Designing a minibinder against a CZB domain-containing protein

A tryptophan on one of the target's helices stands out at this site, with several side chains of the starting binder gathered around it. The target is a CZB domain-containing protein from Rhodocyclales, and the binder is a helical chain of 77 residues. Structures are computed rather than measured, and every verdict on binding is a prediction drawn from a modeled interface.

Target sequence: MKVVEEGYSETPVATIKANDQCAFGRWLKNDFPHAAKQGADYRRIDELHRKFHQCAGSIAELACAGKPDQARAELGSNGCYHRASTELVGALAAWKRQLS

Starting binder: MSKLFKFYLEKFKKKAEKIPDMSKSEVMEFIEEAENTFEKLLPKMSDKEKIDAILDFALLMTEIHDKYLKLLIKELQ

A model of the two together, with the target as the first chain:
């Protein structure tokens, strides 16, 4: 059981890191039909979403800690965020394509 | 996908283009507005519509977070 501390829920940094508190995370858990939650697409999106928030939160932490060069590097094409974001966007788009 | 959802999705996509001109608190208010609006629309949708809408909104939120991270880094320069 993870509890988001008040320190984590304050400011944009805490919001970015609080993956289990974001609306998309709640909808993945609570609003997707049960059958859709049984598939590989759902599992992939769930995993990539968690990774996206971890990487985005790390960038926000670096920026707020006065380390913009490190934050910028993580935002770059070889960084954790770019890879996670690209994979998440690709997986979302692929799943939408299957729905049509 | 309902016409109402498409209307809000397009509205929020256009507003997201303005994030570089927003303050941090304005971005947080925008995120809250977008999430609250969508949560009110979800119960009105069929299962197929929900899946499609959630995926579209996730794509929007990814764009918003990307722009916000760039704003944070820019303000520290």
């Amino acid at each position: 059981m993870k509890v988001v501390e008040e320190g984590y829920s304050e400011t944009p940094v805490a919001t970015i890191k609080a993956n289990d508190q974001c609306a998309f995370g709640r909808w993945l858990k609570n609003d997707f039909p049960h059958a859709a939650k049984q598939g590989a697409d759902y599992r992939r999106i769930d995993e990539l979403h968690r990774k996206f928030h971890q990487c985005a939160g790390s960038i926000a932490e670096l920026a707020c800690a006065g380390k913009p060069d490190q934050a910028r590097a993580e935002l770059g094409s070889n960084g954790c965020y770019h890879r996670a974001s690209t994979e998440l966007v690709g997986a979302l788009a692929a799943w939408k394509r299957q729905l049509s | 996908m309902s016409k109402l959802f498409k209307f809000y999705l397009e509205k929020f996509k256009k507003k997201a283009e303005k994030i570089p001109d927003m303050s941090k608190s304005e971005v947080m208010e925008f995120i809250e507005e977008a999430e609250n609006t969508f949560e009110k629309l979800l119960p009105k949708m069929s299962d197929k519509e929900k899946i499609d809408a959630i995926l579209d909104f996730a794509l929007l939120m990814t764009e918003i977070h990307d722009k916000y991270l760039k704003l944070l880094i820019k303000e520290l320069q």

Binder helix 2 meets that tryptophan, target W27, while helix 3 runs across target F24, F52, Y81 and L92. Each design is compared with the template, the best binder so far. Substitutions always refer to the binder.

1. Predicted binding by the M61E design resembles that of the template. Binder M61, in helix 3, has no steady contact, and the glutamate only grazes target C22, A23, F24 and H49. The template stays.

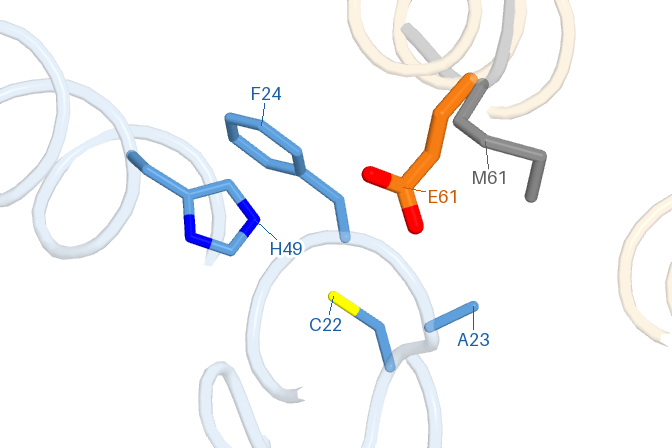
M61E near target C22, A23, F24 and H49, with the old side chain gray, the new one orange and target residues blue. In every panel, a dashed line is a polar contact in that particular model; only those that persist from model to model count as bonds in the text.

2. E39D, in helix 2, leaves predicted binding about the same. The shorter acid keeps the salt bridge to target R26 and the hydrogen bond to W27, but stops packing against that ring. The polar contacts seem to tolerate either length. E39 is retained.

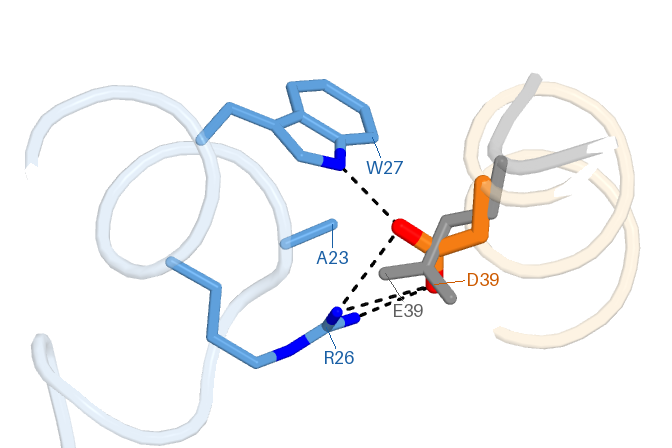
E39D beside target A23, R26 and W27.

3. With L59I/L76F, predicted binding stays where it was. In helix 3, I59 keeps target L92 but loses V89, while F76 adds target C64 to the existing A63 contact. The effects could be small or could cancel, and neither substitution is kept.

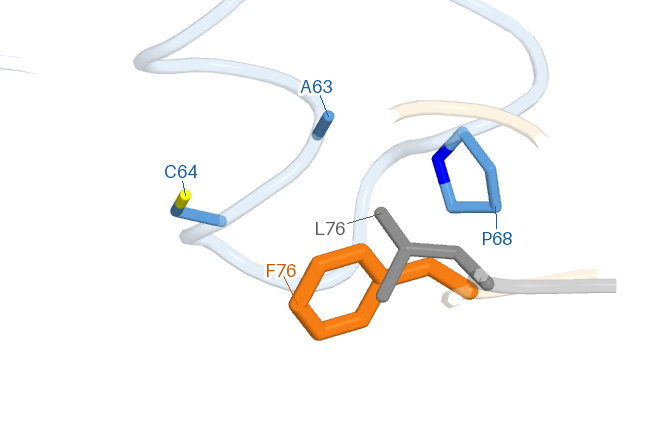
L76F beside target A63, C64 and P68.

4. D52F/L55Q is predicted to be a far weaker binder. In the template's helix 3, D52 forms a salt bridge with target K96, and L55 lies against target W95 and K96. The design cannot be placed with confidence, so its contacts are unknown. Losing the charge pair, making a hydrophobic contact polar, or both could be responsible.

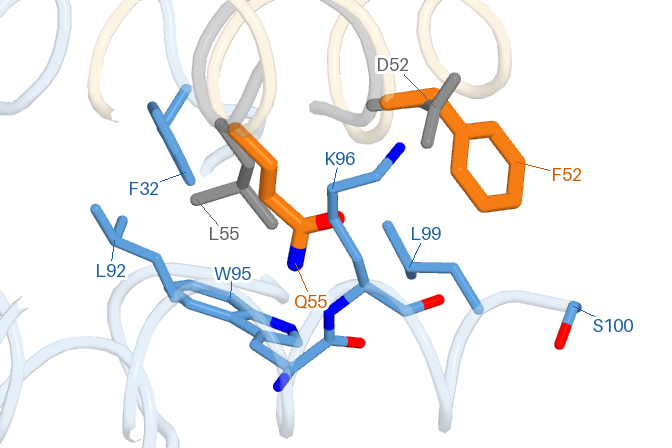
D52F/L55Q laid onto the template's pose, near target F32, L92, W95, K96 and L99.

5. Modeled binding by the K48Y design is close to the template's. Lysine and tyrosine alike only brush target L99, suggesting that this helix 3 position is peripheral. K48 stays.

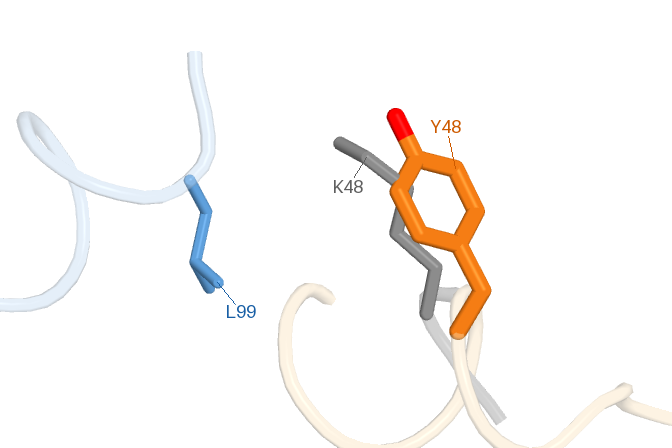
K48Y near target L99.

6. L76A makes the binder bind better in the model. At the end of helix 3, alanine keeps leucine's contact with target A63 and adds P68. Farther off, binder I51 gains target A36, and binder F57 gains target A23 and F24. A small side chain may let the helix settle closer. This design becomes the template.

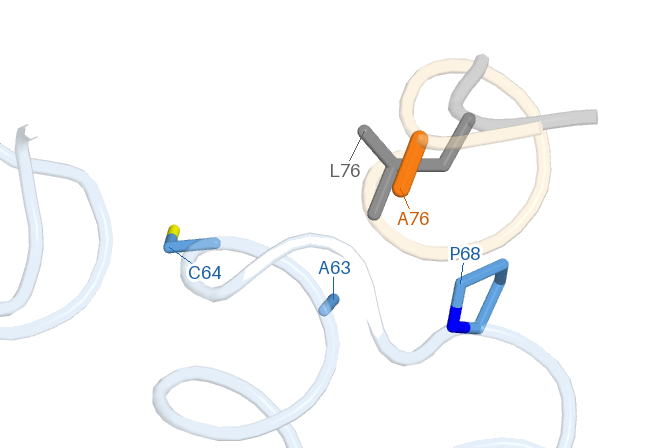
L76A beside target A63, C64 and P68.

7. With M61E, now on the A76 template, predicted binding improves. Where methionine has no steady partner, glutamate hydrogen bonds to target H49 and H53, whose rings can donate to a carboxylate. These bonds are absent in design 1, so the gain seems to depend on the background, perhaps through the seating of helix 3. E61 is carried forward.

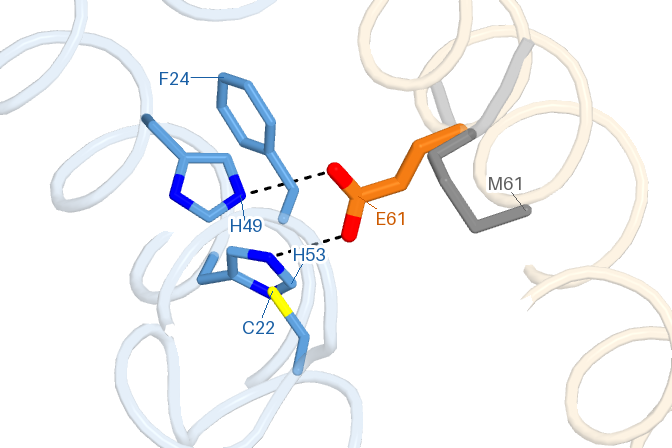
M61E beside target C22, F24, H49 and H53.

8. F57Y is predicted to be about as effective a binder as the template. This helix 3 ring keeps target W27 but loses F24, and binder I54 loses target D31. The added hydroxyl finds no evident partner, and F57 remains.

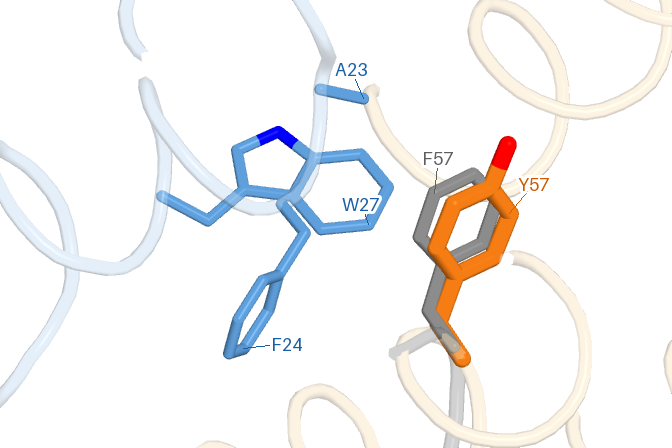
F57Y beside target A23, F24 and W27.

9. Predicted binding by I54N/E61K falls far behind the template's. In helix 3, N54 keeps target F24 and W27 but loses isoleucine's contacts with D31 and F32. K61 merely skims the histidines that glutamate bonded to, and binder F38 and E39 lose contacts with target W27. A polar amide among aromatic rings and a reversed charge are both plausible costs, which this design cannot separate.

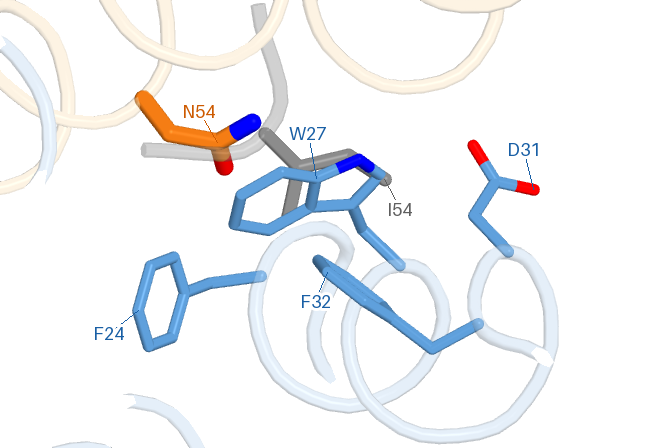
I54N beside target F24, W27, D31 and F32.

10. T62V strengthens predicted binding. Both side chains sit in mid-helix 3 against target F52, L88 and V89. Valine keeps threonine's shape but swaps its hydroxyl for a methyl, which probably suits these nonpolar neighbors better. Binder I51 also reaches target W95. V62 joins the template.

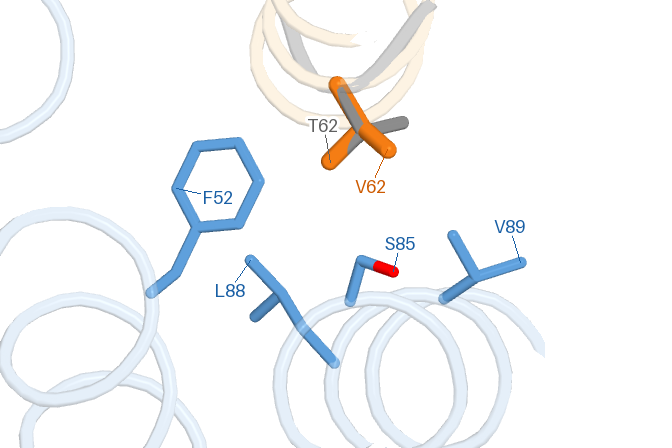
T62V beside target F52, S85, L88 and V89.

11. With S25K, modeled binding holds level. Neither residue makes steady target contact from this helix 2 position. Binder I51 loses target W95 and binder Y68 loses target T15, without apparent cost. S25 is kept.

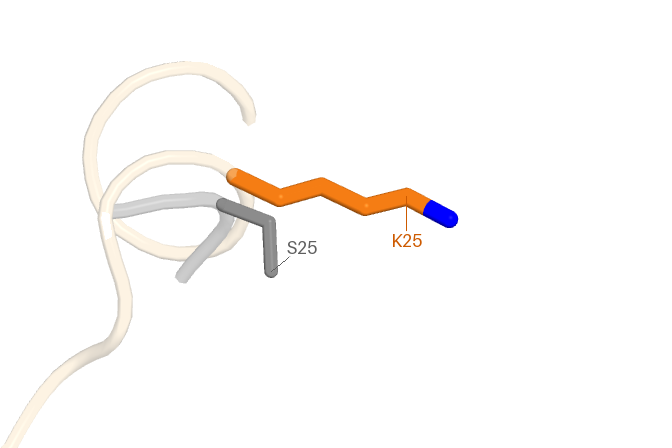
S25K, with no target residue close enough to draw.

12. Relative to the template, V62W is a weaker predicted binder. Tryptophan keeps target F52 and V89 and hydrogen bonds to S85, but loses L88. Binder E61 also loses its bond to target H53, and binder D66 a backbone hydrogen bond with target Y81. The large ring likely displaces its neighbors, so valine stays.

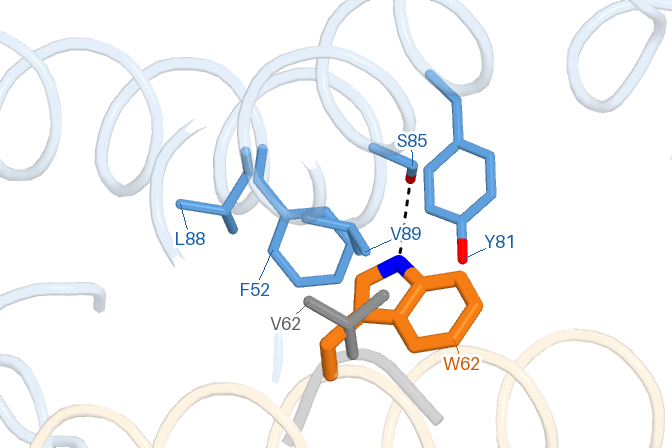
V62W beside target F52, Y81, S85, L88 and V89.

13. Computed binding by the E35R design trails the template's. In helix 2, E35 forms a salt bridge with target K17 and a hydrogen bond to the A23 backbone. Arginine retains only the packing against A23, and binder E61 loses its bond to target H53. A positive charge near K17 is probably unwelcome, and E35 stays.

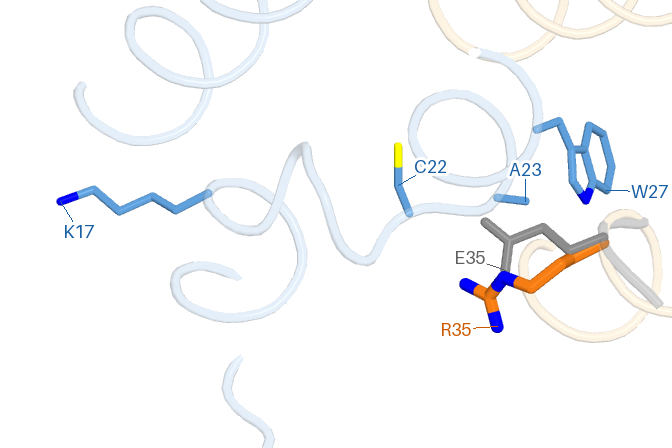
E35R beside target K17, C22, A23 and W27.

14. I51V makes little difference to predicted binding. Early in helix 3, valine holds target F32, P33 and L99 while giving up A36 and W95, which suggests those last contacts are dispensable. The template keeps I51.

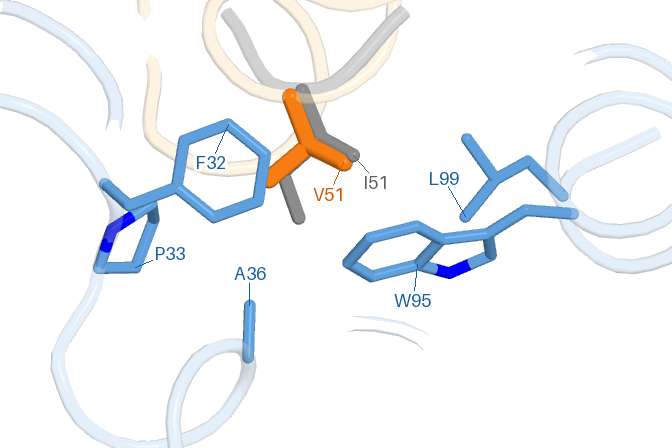
I51V beside target F32, P33, A36, W95 and L99.

15. With Y68D, predicted binding gets worse. Late in helix 3, tyrosine covers target T15 and I16, whereas aspartate hardly reaches I16. Binder D66 also loses packing and a hydrogen bond with target Y81. A short, charged side chain appears a poor replacement for the ring, and Y68 remains.

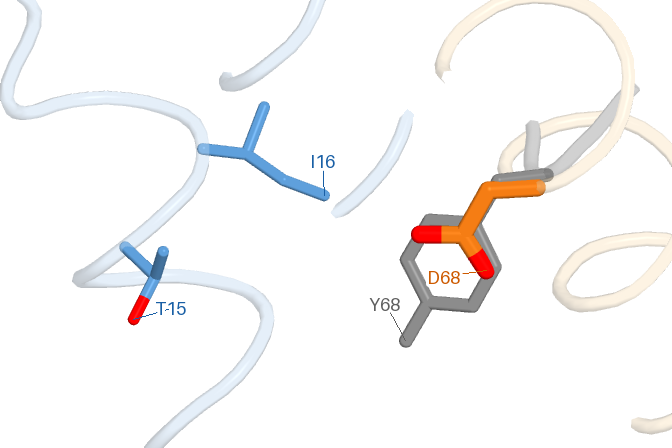
Y68D near target T15 and I16.

16. D47W is expected to bind about as well as the template. At the start of helix 3, tryptophan keeps target P33 and adds D31, while binder I51 loses target A36 and W95. Extra bulk at this edge brings no net gain and is not adopted.

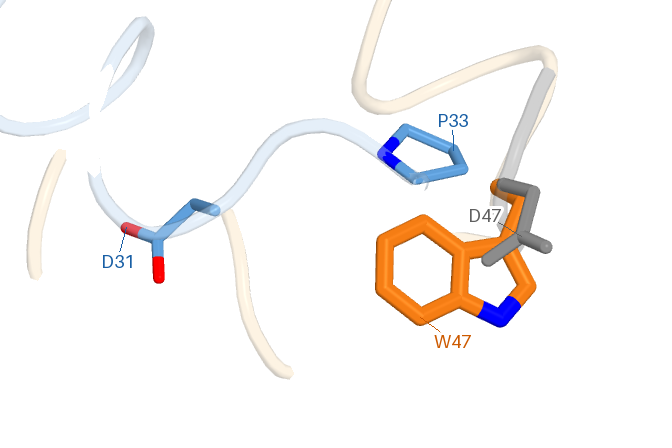
D47W beside target D31 and P33.

17. Modeled binding by the L55V design falls below the template's. Valine keeps target L92 and K96 but no longer reaches W95, and binder D52 loses its salt bridge to target K96. Leucine's longer reach, and perhaps its greater preference for helices, seems useful here. L55 stays.

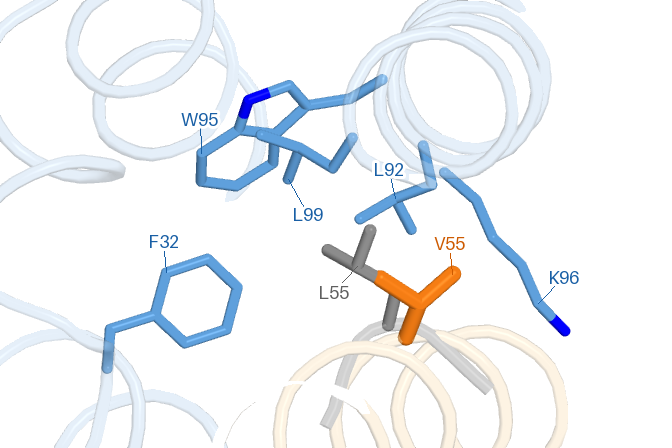
L55V beside target F32, L92, W95, K96 and L99.

18. K24V/F57L improves predicted binding. In helix 2, K24 has no steady contact and V24 only brushes target P12. L57 packs against target F24 and W27, where this template's phenylalanine meets only W27. Binder E61 gains packing on target F24 and H49, and binder I54 trades target F24 for L28. Leucine may fit better between the rings, but neither substitution is tested alone. Both enter the template.

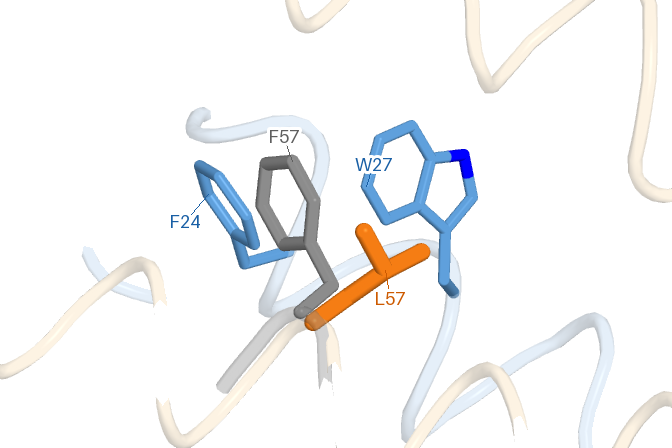
F57L beside target F24 and W27.

19. With E61F, predicted binding declines. Glutamate packs against target F24, H49 and F52 and hydrogen bonds to H49 and H53. Phenylalanine gives all this up for a contact with W27, and binder L55 loses target F32 and L92. The histidines appear to favor a hydrogen bond acceptor over a ring, so E61 stays.

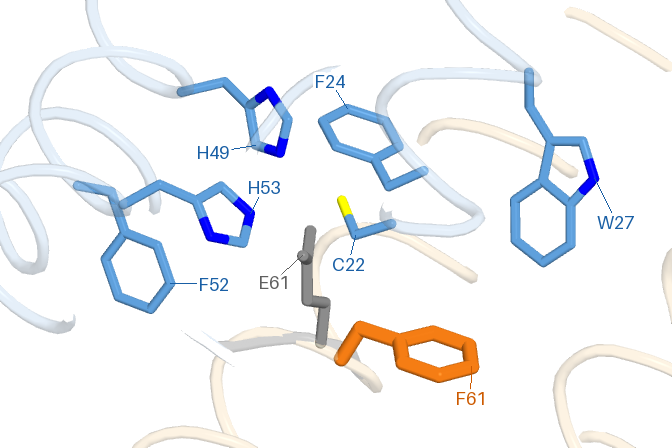
E61F near target C22, F24, W27, H49, F52 and H53.

The best binder overall is design 18, which carries K24V/F57L/M61E/T62V/L76A. Its modeled interface is confident, and it is predicted to bind far better than the starting design.

Final binder: MSKLFKFYLEKFKKKAEKIPDMSVSEVMEFIEEAENTFEKLLPKMSDKEKIDAILDLALLEVEIHDKYLKLLIKEAQ

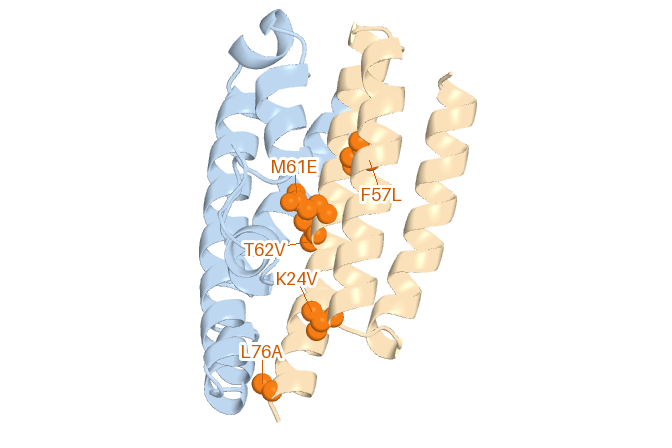
The final complex, with the target pale blue, the binder pale orange and side chains that differ from the start as orange spheres.

For this target, the predictions favor a long helix with well-fitted hydrophobic side chains. Binder I51, I54, L55 and L57 cover the patch around target F24, W27, F32 and W95. Position 51 tolerates valine, position 55 prefers leucine to valine, and the support for L57 is shared with V24. Binder position 62 favors valine against target F52, L88 and V89, position 68 favors tyrosine over aspartate beside target I16, and position 76 favors alanine by target A63 and P68. Binder L69 and I73 also pack extensively around target L75, though neither is varied.

Acids supply the main polar contacts. Binder E61 is favored at target H49 and H53, at least with A76 present. Binder position 39 accepts either acid near target W27, and binder D52 and D56 pair with target K96.

The predictions argue against arginine at binder position 35, phenylalanine at 61 and tryptophan at 62. They argue most strongly against D52F/L55Q and I54N/E61K, each of which removes an interacting acid and makes a hydrophobic position polar. The changes tried at binder positions 25, 47 and 48 offer no predicted gain.